How does a small helical protein grip a surface where greasy and aromatic side chains sit among lysines and arginines? Nonpolar groups gain from being covered, while charged groups pay for any water they lose, and a binder has to accommodate both. The target here is an ABC transporter ATPase from a Saprospiraceae bacterium. All structures and binding effects below are model predictions, not experimental findings.

Target sequence: MKFKDLEGFAPDSKVWVFVANRKLINSEVEKIRQRLKDFCVKWVSHSDKLKAEGFVVDDVLILLAVDNKMYSASGCSIDSAMRFIQELEREFNVELLDRQNFAYVSEGKSELVRKSDLRQKMSNGEISGSTLFYNPLVSNFQELQSDFLKPMDSFWMKNMV

Starting binder: MKLKDVLFYIFEESDNLTKEQILSILRKYVKENKASKEEIKDMKQVYKALGYPDYENIEKIVQ

Computed backbone of the complex, before any changes:
Amino acid sequence: MKFKDLEGFAPDSKVWVFVANRKLINSEVEKIRQRLKDFCVKWVSHSDKLKAEGFVVDDVLILLAVDNKMYSASGCSIDSAMRFIQELEREFNVELLDRQNFAYVSEGKSELVRKSDLRQKMSNGEISGSTLFYNPLVSNFQELQSDFLKPMDSFWMKNMV
Amino acid sequence: MKLKDVLFYIFEESDNLTKEQILSILRKYVKENKASKEEIKDMKQVYKALGYPDYENIEKIVQ
């Protein structure tokens, strides 16, 4: 997966992944993309404007990135990002912060699984070690480039196979 | 007992386990097995996935 708007971001630029509890419909995706654009334009740290980008990946997750080259995110700026995500949750009636959901690829489409259902889907063959998962733990641009979409058995989720 | 079995158990049961119970289970594994750097890394990542903010200290915590 490539994020062309992040070209030139420092490798240690911060990244946050927010996996949805349900698939977003197309109209929601477009609205959220606009909300992300508006938020990133206004996002500041200690009155300095952050260089930031927001993405909706397919219909299953949101990604925020902040370049660390000029200014870095502060505790206050991170808090404002979390409040913004909470606003999205309320507006669209979706959970993005509960950490109970994982996104994967099946037959060319992005799908979601809840943590509590993972063992069942593995036992019935819907998910296997070769299934591509989005890694929700990527936290910087270097990790986003190398570790974002990988077979379940090739990163930390291998412990669930 | 393999580390992956321990990690899957705490991942699956995390809503029913306290932070201290999870750390106790990990410490027991480390005490009974010479946990490699890669195993400590796996512990850190699963612990982080459970939402615990002190995950950067996991190597020190589980010694």

The binder meets the target with its first and third helices. It is 63 residues long, so any residue with a higher number belongs to the target. Each candidate is built from the best design so far and compared with it.

Problem: What happens with aspartate in place of Phe11, on the binder's first helix?

Solution: Predicted affinity decreases sharply. Phe11 rests against the target's Phe102, Lys115, Trp156 and Met160, and its backbone hydrogen-bonds to Lys115. The candidate has no reliable pose, probably because a small, charged group is a poor replacement for a ring in such nonpolar surroundings.

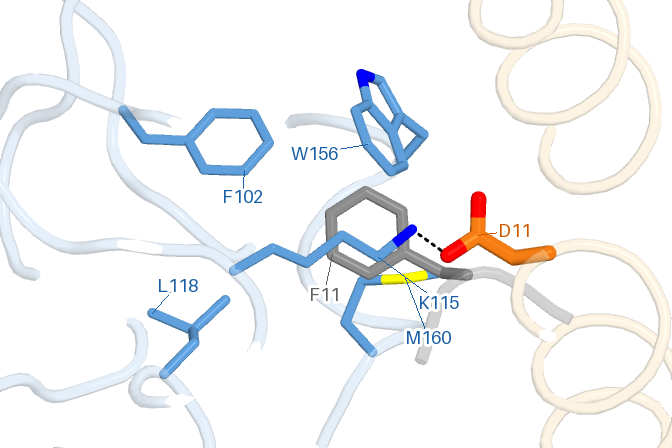
Aspartate in place of Phe11 near Phe102, Trp156 and Met160, with the old side chain gray, the new one orange and target residues blue. Each close-up shows one of several predicted models, with close polar atoms joined by dashes; the text goes by what most predictions agree on, which may be fewer bonds.

Problem: How does the first helix fare with glutamate in place of Lys4 and tyrosine in place of Phe8?

Solution: The pair underperforms badly in silico. Lys4 lies against Asn159 and hydrogen-bonds to the Val161 backbone, while Phe8 touches Arg119 and Met160. No convincing complex emerges. Glutamate cannot donate a hydrogen bond as lysine does, but either substitution could be responsible.

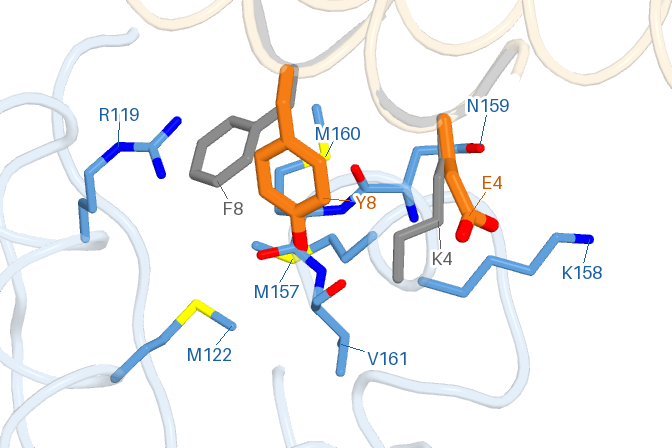
Glutamate at 4 and tyrosine at 8, overlaid on the earlier pose near Arg119, Asn159 and Val161.

Problem: What about alanine in place of Asp42 and leucine in place of Ala49, both on the third helix?

Solution: Together they are expected to reduce affinity. Asp42 forms a salt bridge with Lys158 and touches Asn159; Ala49 sits against Leu137 and Trp156. Alanine cannot keep that bridge, and leucine may be too bulky, though the uncertain pose settles neither point.

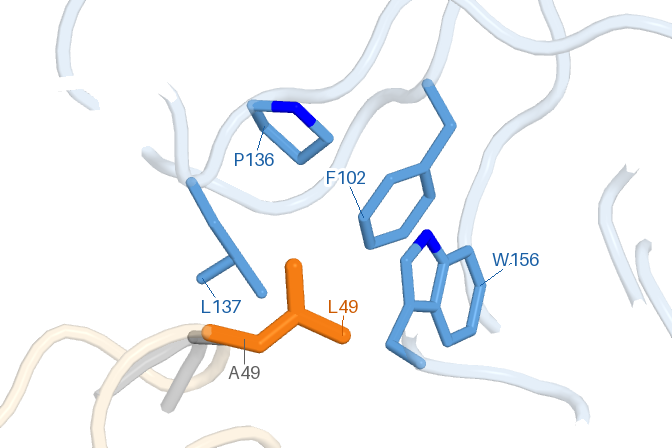
Leucine in place of Ala49, with Phe102, Leu137 and Trp156.

Problem: What follows from tyrosine in place of Phe8 with glutamine in place of Ser14?

Solution: Predicted affinity falls steeply. Ser14 hydrogen-bonds to Lys115, and the longer glutamine might overshoot that partner, but the candidate has no dependable pose to inspect. Tyrosine at 8 is again suspect, although it has not been tested alone.

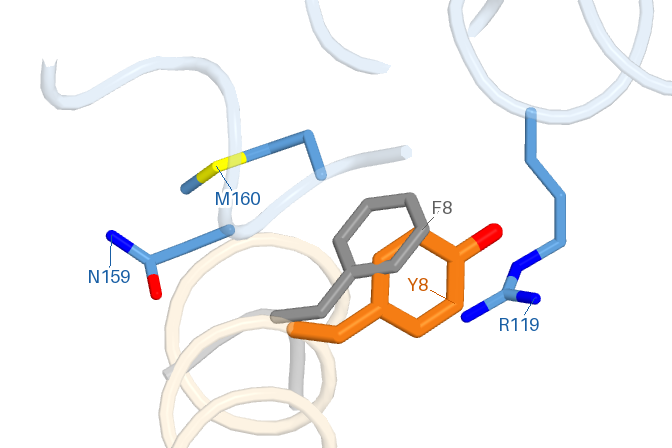
Tyrosine in place of Phe8, overlaid on the earlier pose near Arg119 and Met160.

Problem: How does the third helix respond to aspartate in place of Gln45 and valine in place of Ala49?

Solution: This candidate outperforms the starting design in silico and becomes the best design so far. Asp45 keeps glutamine's contact with Trp156 and adds Leu137. Val49 retains Leu137 and Trp156 and also reaches Phe102. Fuller packing plausibly outweighs the loss of Phe11's backbone hydrogen bond to Lys115, though neither substitution can claim sole credit.

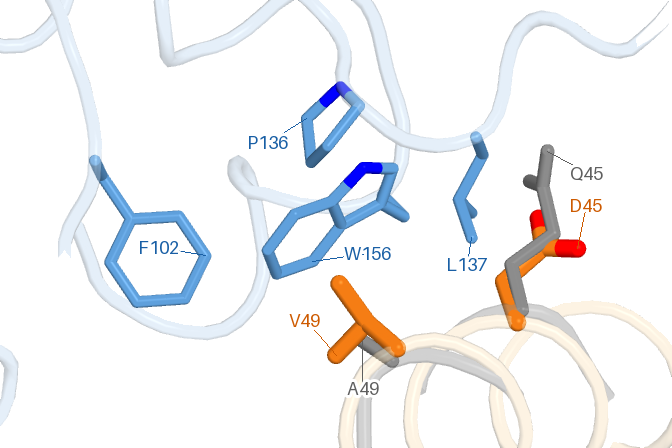
Aspartate at 45 and valine at 49, with Phe102, Leu137 and Trp156.

Problem: With Asp45 and Val49 installed, what does lysine in place of Phe8 do?

Solution: It is expected to enhance affinity, and is carried forward. Lysine's hydrocarbon stem keeps the contact with Met160, but packing against Arg119 gives way to a close approach of like charges, which hardly explains a gain. Elsewhere, the binder's Lys48 picks up a hydrogen bond to the Leu137 backbone, so the benefit may be indirect.

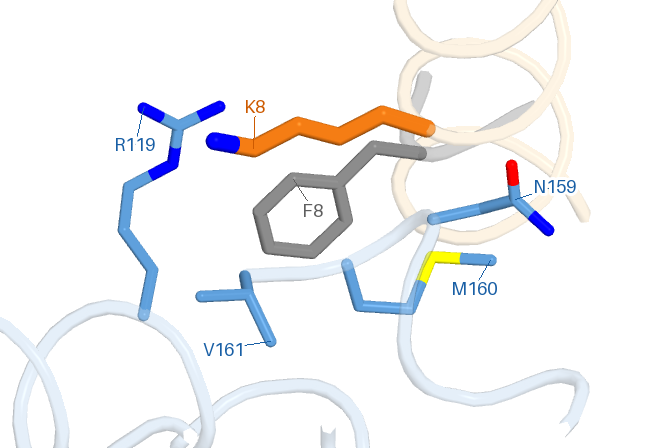
Lysine in place of Phe8, with Arg119, Met160 and Val161.

Problem: What comes of glutamine in place of Ser14 and phenylalanine in place of Asp45?

Solution: A large decrease in predicted affinity follows, with no credible pose. The substitutions disturb both Ser14's hydrogen bond to Lys115 and Asp45's fit against Leu137 and Trp156. A ring may crowd position 45, but glutamine at 14 also appeared in an earlier loss.

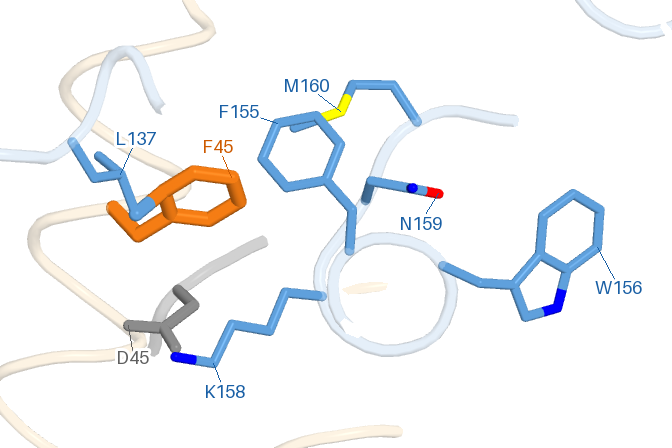
Phenylalanine in place of Asp45, with Leu137 and Trp156.

Problem: How does tryptophan in place of Lys8 compare?

Solution: It underperforms by a wide margin in silico. Tryptophan removes the charge repulsion, spreads across Leu118, Arg119, Met122 and Met160, and hydrogen-bonds to the Met160 backbone. The binder's Phe11 also gains Leu118, and Asp42 hydrogen-bonds to Asn159. These contacts do not explain the result, a reminder that a busier interface need not fare better.

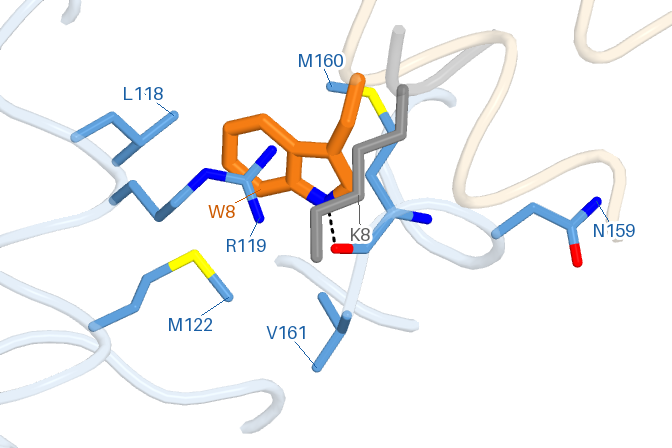
Tryptophan in place of Lys8, with Leu118, Arg119, Met122 and Met160.

Problem: What is the effect of leucine in place of Phe11 and aspartate in place of Glu12?

Solution: The combination is expected to reduce affinity greatly, and its pose is unresolved. Leucine is nonpolar but lacks the flat face that Phe11 offers Phe102 and Trp156. Aspartate may be too short to keep Glu12's salt bridge with Arg119. Their effects cannot be separated.

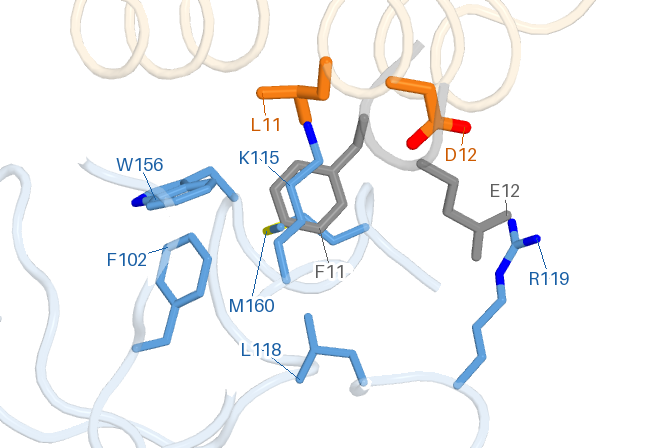
Leucine at 11 and aspartate at 12, with Phe102, Arg119 and Trp156.

Problem: What does alanine in place of Leu7, on the first helix, change?

Solution: Predicted affinity drops markedly. Leu7 leans on Asn159, and the trimmed binder finds no trustworthy pose. That modest contact seems too little to account for the loss, so leucine may also brace the binder's own fold.

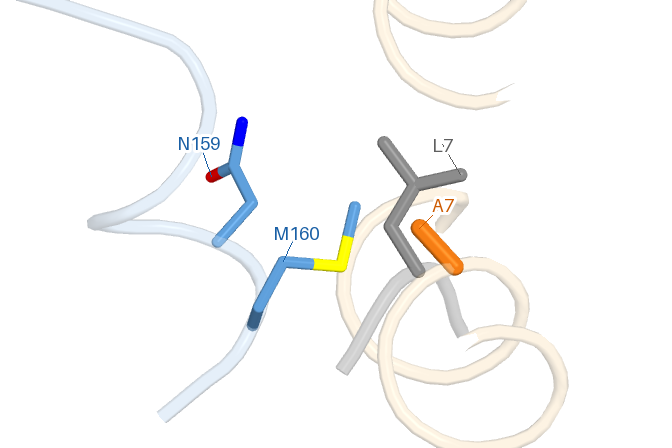
Alanine in place of Leu7, with Asn159 and Met160.

Problem: How does the binder take phenylalanine in place of Lys4?

Solution: In silico, it underperforms severely and cannot be placed with confidence. A ring might still cover Asn159, but it has no amino group to offer the Val161 backbone. This single substitution suggests that lysine's flexible reach and hydrogen bond matter here.

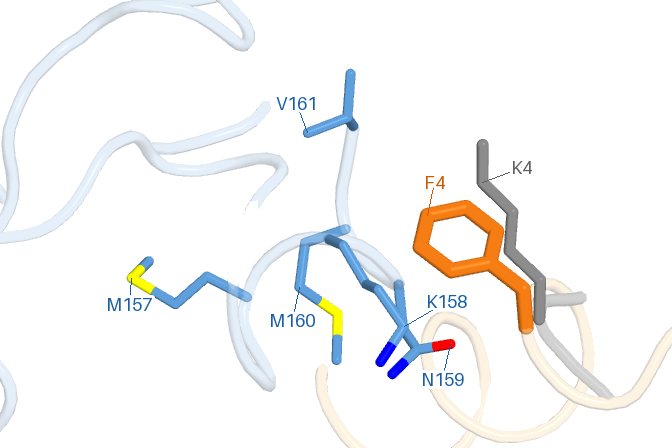
Phenylalanine in place of Lys4, overlaid on the earlier pose near Asn159 and Val161.

Problem: What happens on the third helix with tyrosine in place of Lys48?

Solution: Predicted affinity decreases. Tyrosine still touches Leu137 but gives up lysine's hydrogen bond to its backbone, instead contacting Arg99 and making a backbone hydrogen bond with it. Elsewhere the binder gains contacts with Leu118, Asn159 and Lys115, while Lys8 leaves Met160 and Asp15 loses a salt bridge with Lys115. The trade appears unfavorable overall.

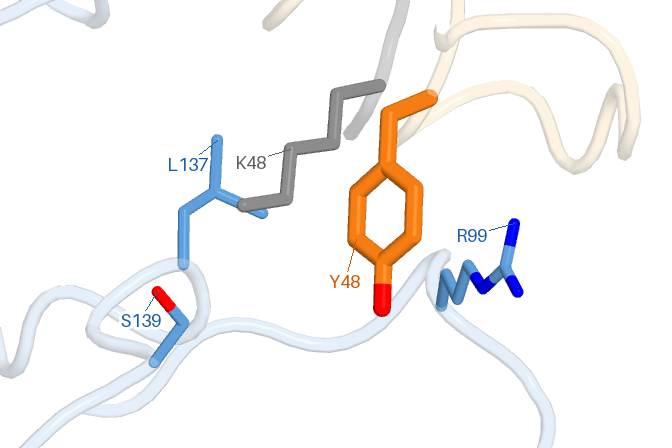
Tyrosine in place of Lys48, with Arg99, Leu137 and Ser139.

Problem: What results from phenylalanine in place of Glu12, on the first helix?

Solution: Predicted affinity increases, making this the best design so far. Glutamate's salt bridge with Arg119 is replaced by a ring lying against Lys115, Leu118, Arg119 and Met160. Lysine and arginine have long nonpolar stems, and covering them probably pays more than an exposed ion pair. Lys8 also no longer sits close to Arg119's charge, although Asp15 loses its bridge with Lys115.

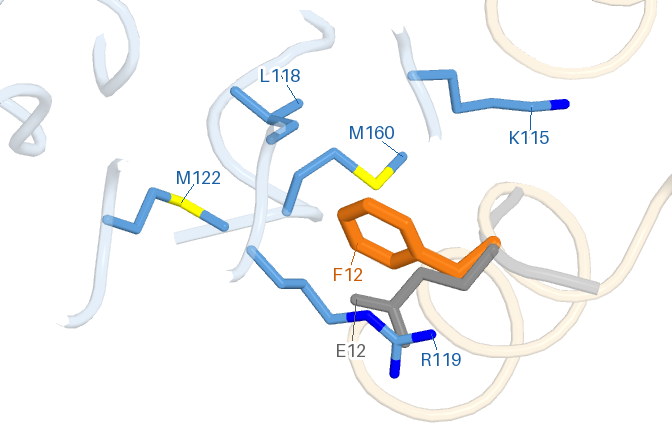
Phenylalanine in place of Glu12, with Lys115, Leu118, Arg119 and Met160.

Problem: With Phe12 retained, how do glutamine in place of Leu7 and asparagine in place of Asp45 perform?

Solution: They are expected to reduce affinity substantially. Gln7 exchanges packing on Asn159 for a hydrogen bond, and Asn45 keeps Leu137 but loses Trp156. Asp15's salt bridge with Lys115 returns, yet the polar gains apparently cannot repay the lost packing. Either position could carry the cost.

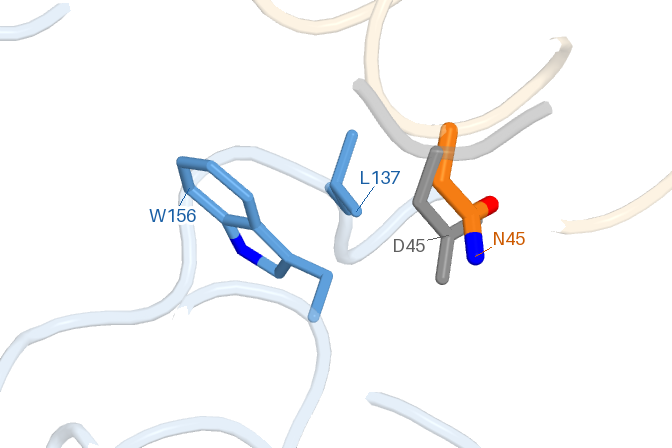
Asparagine in place of Asp45, with Leu137 and Trp156.

Problem: What does proline in place of Asp42 do to the design?

Solution: It brings a steep decrease in predicted affinity. The salt bridge with Lys158 disappears, and proline only grazes Asn159. Proline also lacks a backbone NH and can distort a helix, so charge and shape may both contribute.

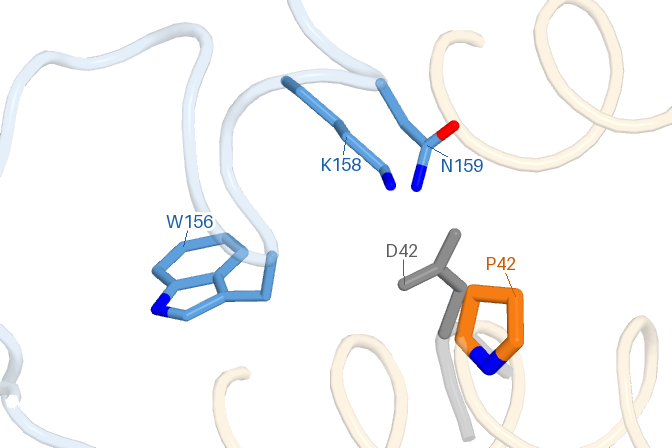
Proline in place of Asp42, with Lys158 and Asn159.

Problem: How do tyrosine in place of Phe12 and threonine in place of Val49 work out?

Solution: The candidate underperforms in silico. Tyr12 keeps Lys115 and Arg119 but loses Leu118 and Met160, while Thr49 keeps Leu137 and Trp156 but loses Phe102. Each substitution introduces a hydroxyl and sheds nonpolar partners, suggesting that one or both sites prefer plain hydrocarbon.

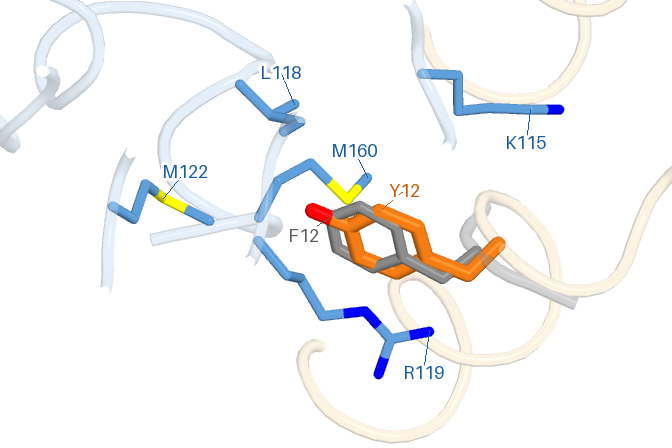
Tyrosine in place of Phe12, with Lys115, Leu118, Arg119 and Met160.

Problem: What is the outcome with proline in place of Phe11?

Solution: Proline is expected to reduce affinity drastically, and no firm pose is found. It removes the aromatic ring that spans Phe102, Trp156 and Met160, and may kink the helix where the binder's backbone hydrogen-bonds to Lys115.

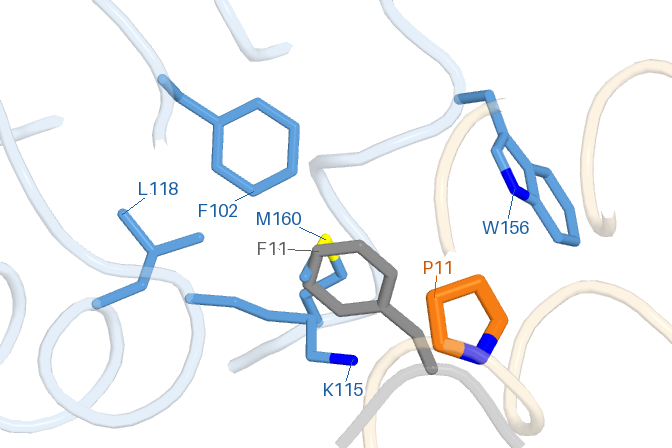
Proline in place of Phe11, with Phe102, Lys115, Trp156 and Met160.

Problem: What about tyrosine in place of Phe11 together with methionine in place of Lys48?

Solution: Predicted affinity decreases considerably. Tyr11 holds on to Lys115 and Met160 but loses Phe102 and Trp156. Met48 forfeits the backbone hydrogen bond to Leu137 and scarcely reaches that residue. The binder's Val46 gains Asn159, but Lys4 slips off it and Asp45 leaves Leu137. Both helices seem less well seated, and the blame may be shared.

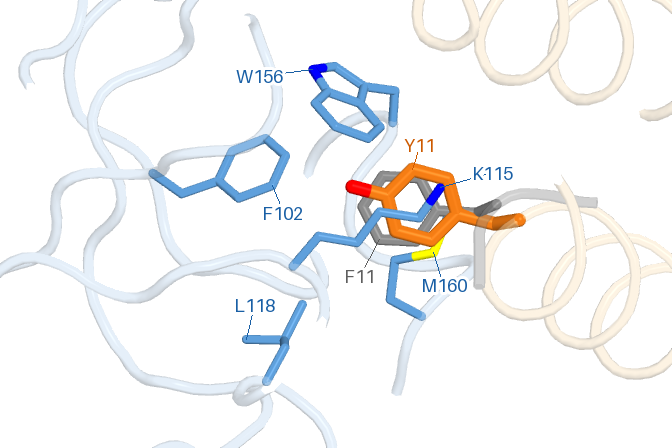
Tyrosine in place of Phe11, with Phe102, Lys115, Trp156 and Met160.

Problem: How does histidine in place of Phe11 fare?

Solution: It heavily underperforms the best design so far in silico, with no reliable pose. Histidine is aromatic, but smaller and more polar, so it probably fills the space among Phe102, Trp156 and Met160 poorly.

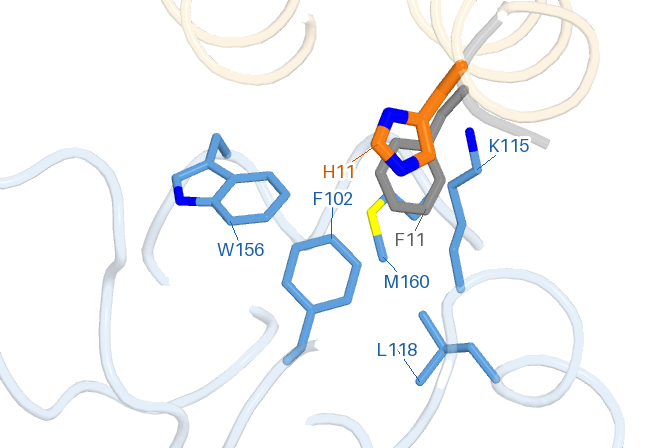
Histidine in place of Phe11, with Phe102, Trp156 and Met160.

The best design overall carries Lys8, Phe12, Asp45 and Val49. Its interface is modelled with confidence, and its predicted affinity is far above that of the starting binder.

Final binder: MKLKDVLKYIFFESDNLTKEQILSILRKYVKENKASKEEIKDMKDVYKVLGYPDYENIEKIVQ

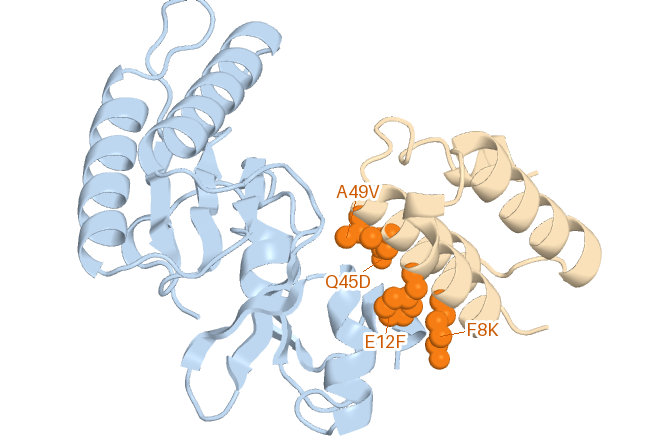
The final complex, with the target pale blue, the binder pale orange and the side chains that differ from the start as orange spheres.

For this target, the predictions favor a nonpolar center. Phe11 sits against Phe102, Trp156 and Met160, and no replacement tried matches it. Phe12 covers Leu118, Met160 and the stems of Lys115 and Arg119, while a compact Val49 meets Phe102, Leu137 and Trp156. Leu7 and Asp45 extend the packing, although the evidence for positions 45 and 49 comes from paired substitutions.

Around that center, the predictions favor specific polar partners: Lys4 and Lys8, which both hydrogen-bond to the Val161 backbone in the final model, Lys48 for the Leu137 backbone, Asp42 for Lys158 and, less certainly, Ser14 for Lys115. They argue against polar groups at 11, proline at 11 or 42, trimming Leu7, and aromatic rings at 4, 8 or 48, even where a ring adds contacts.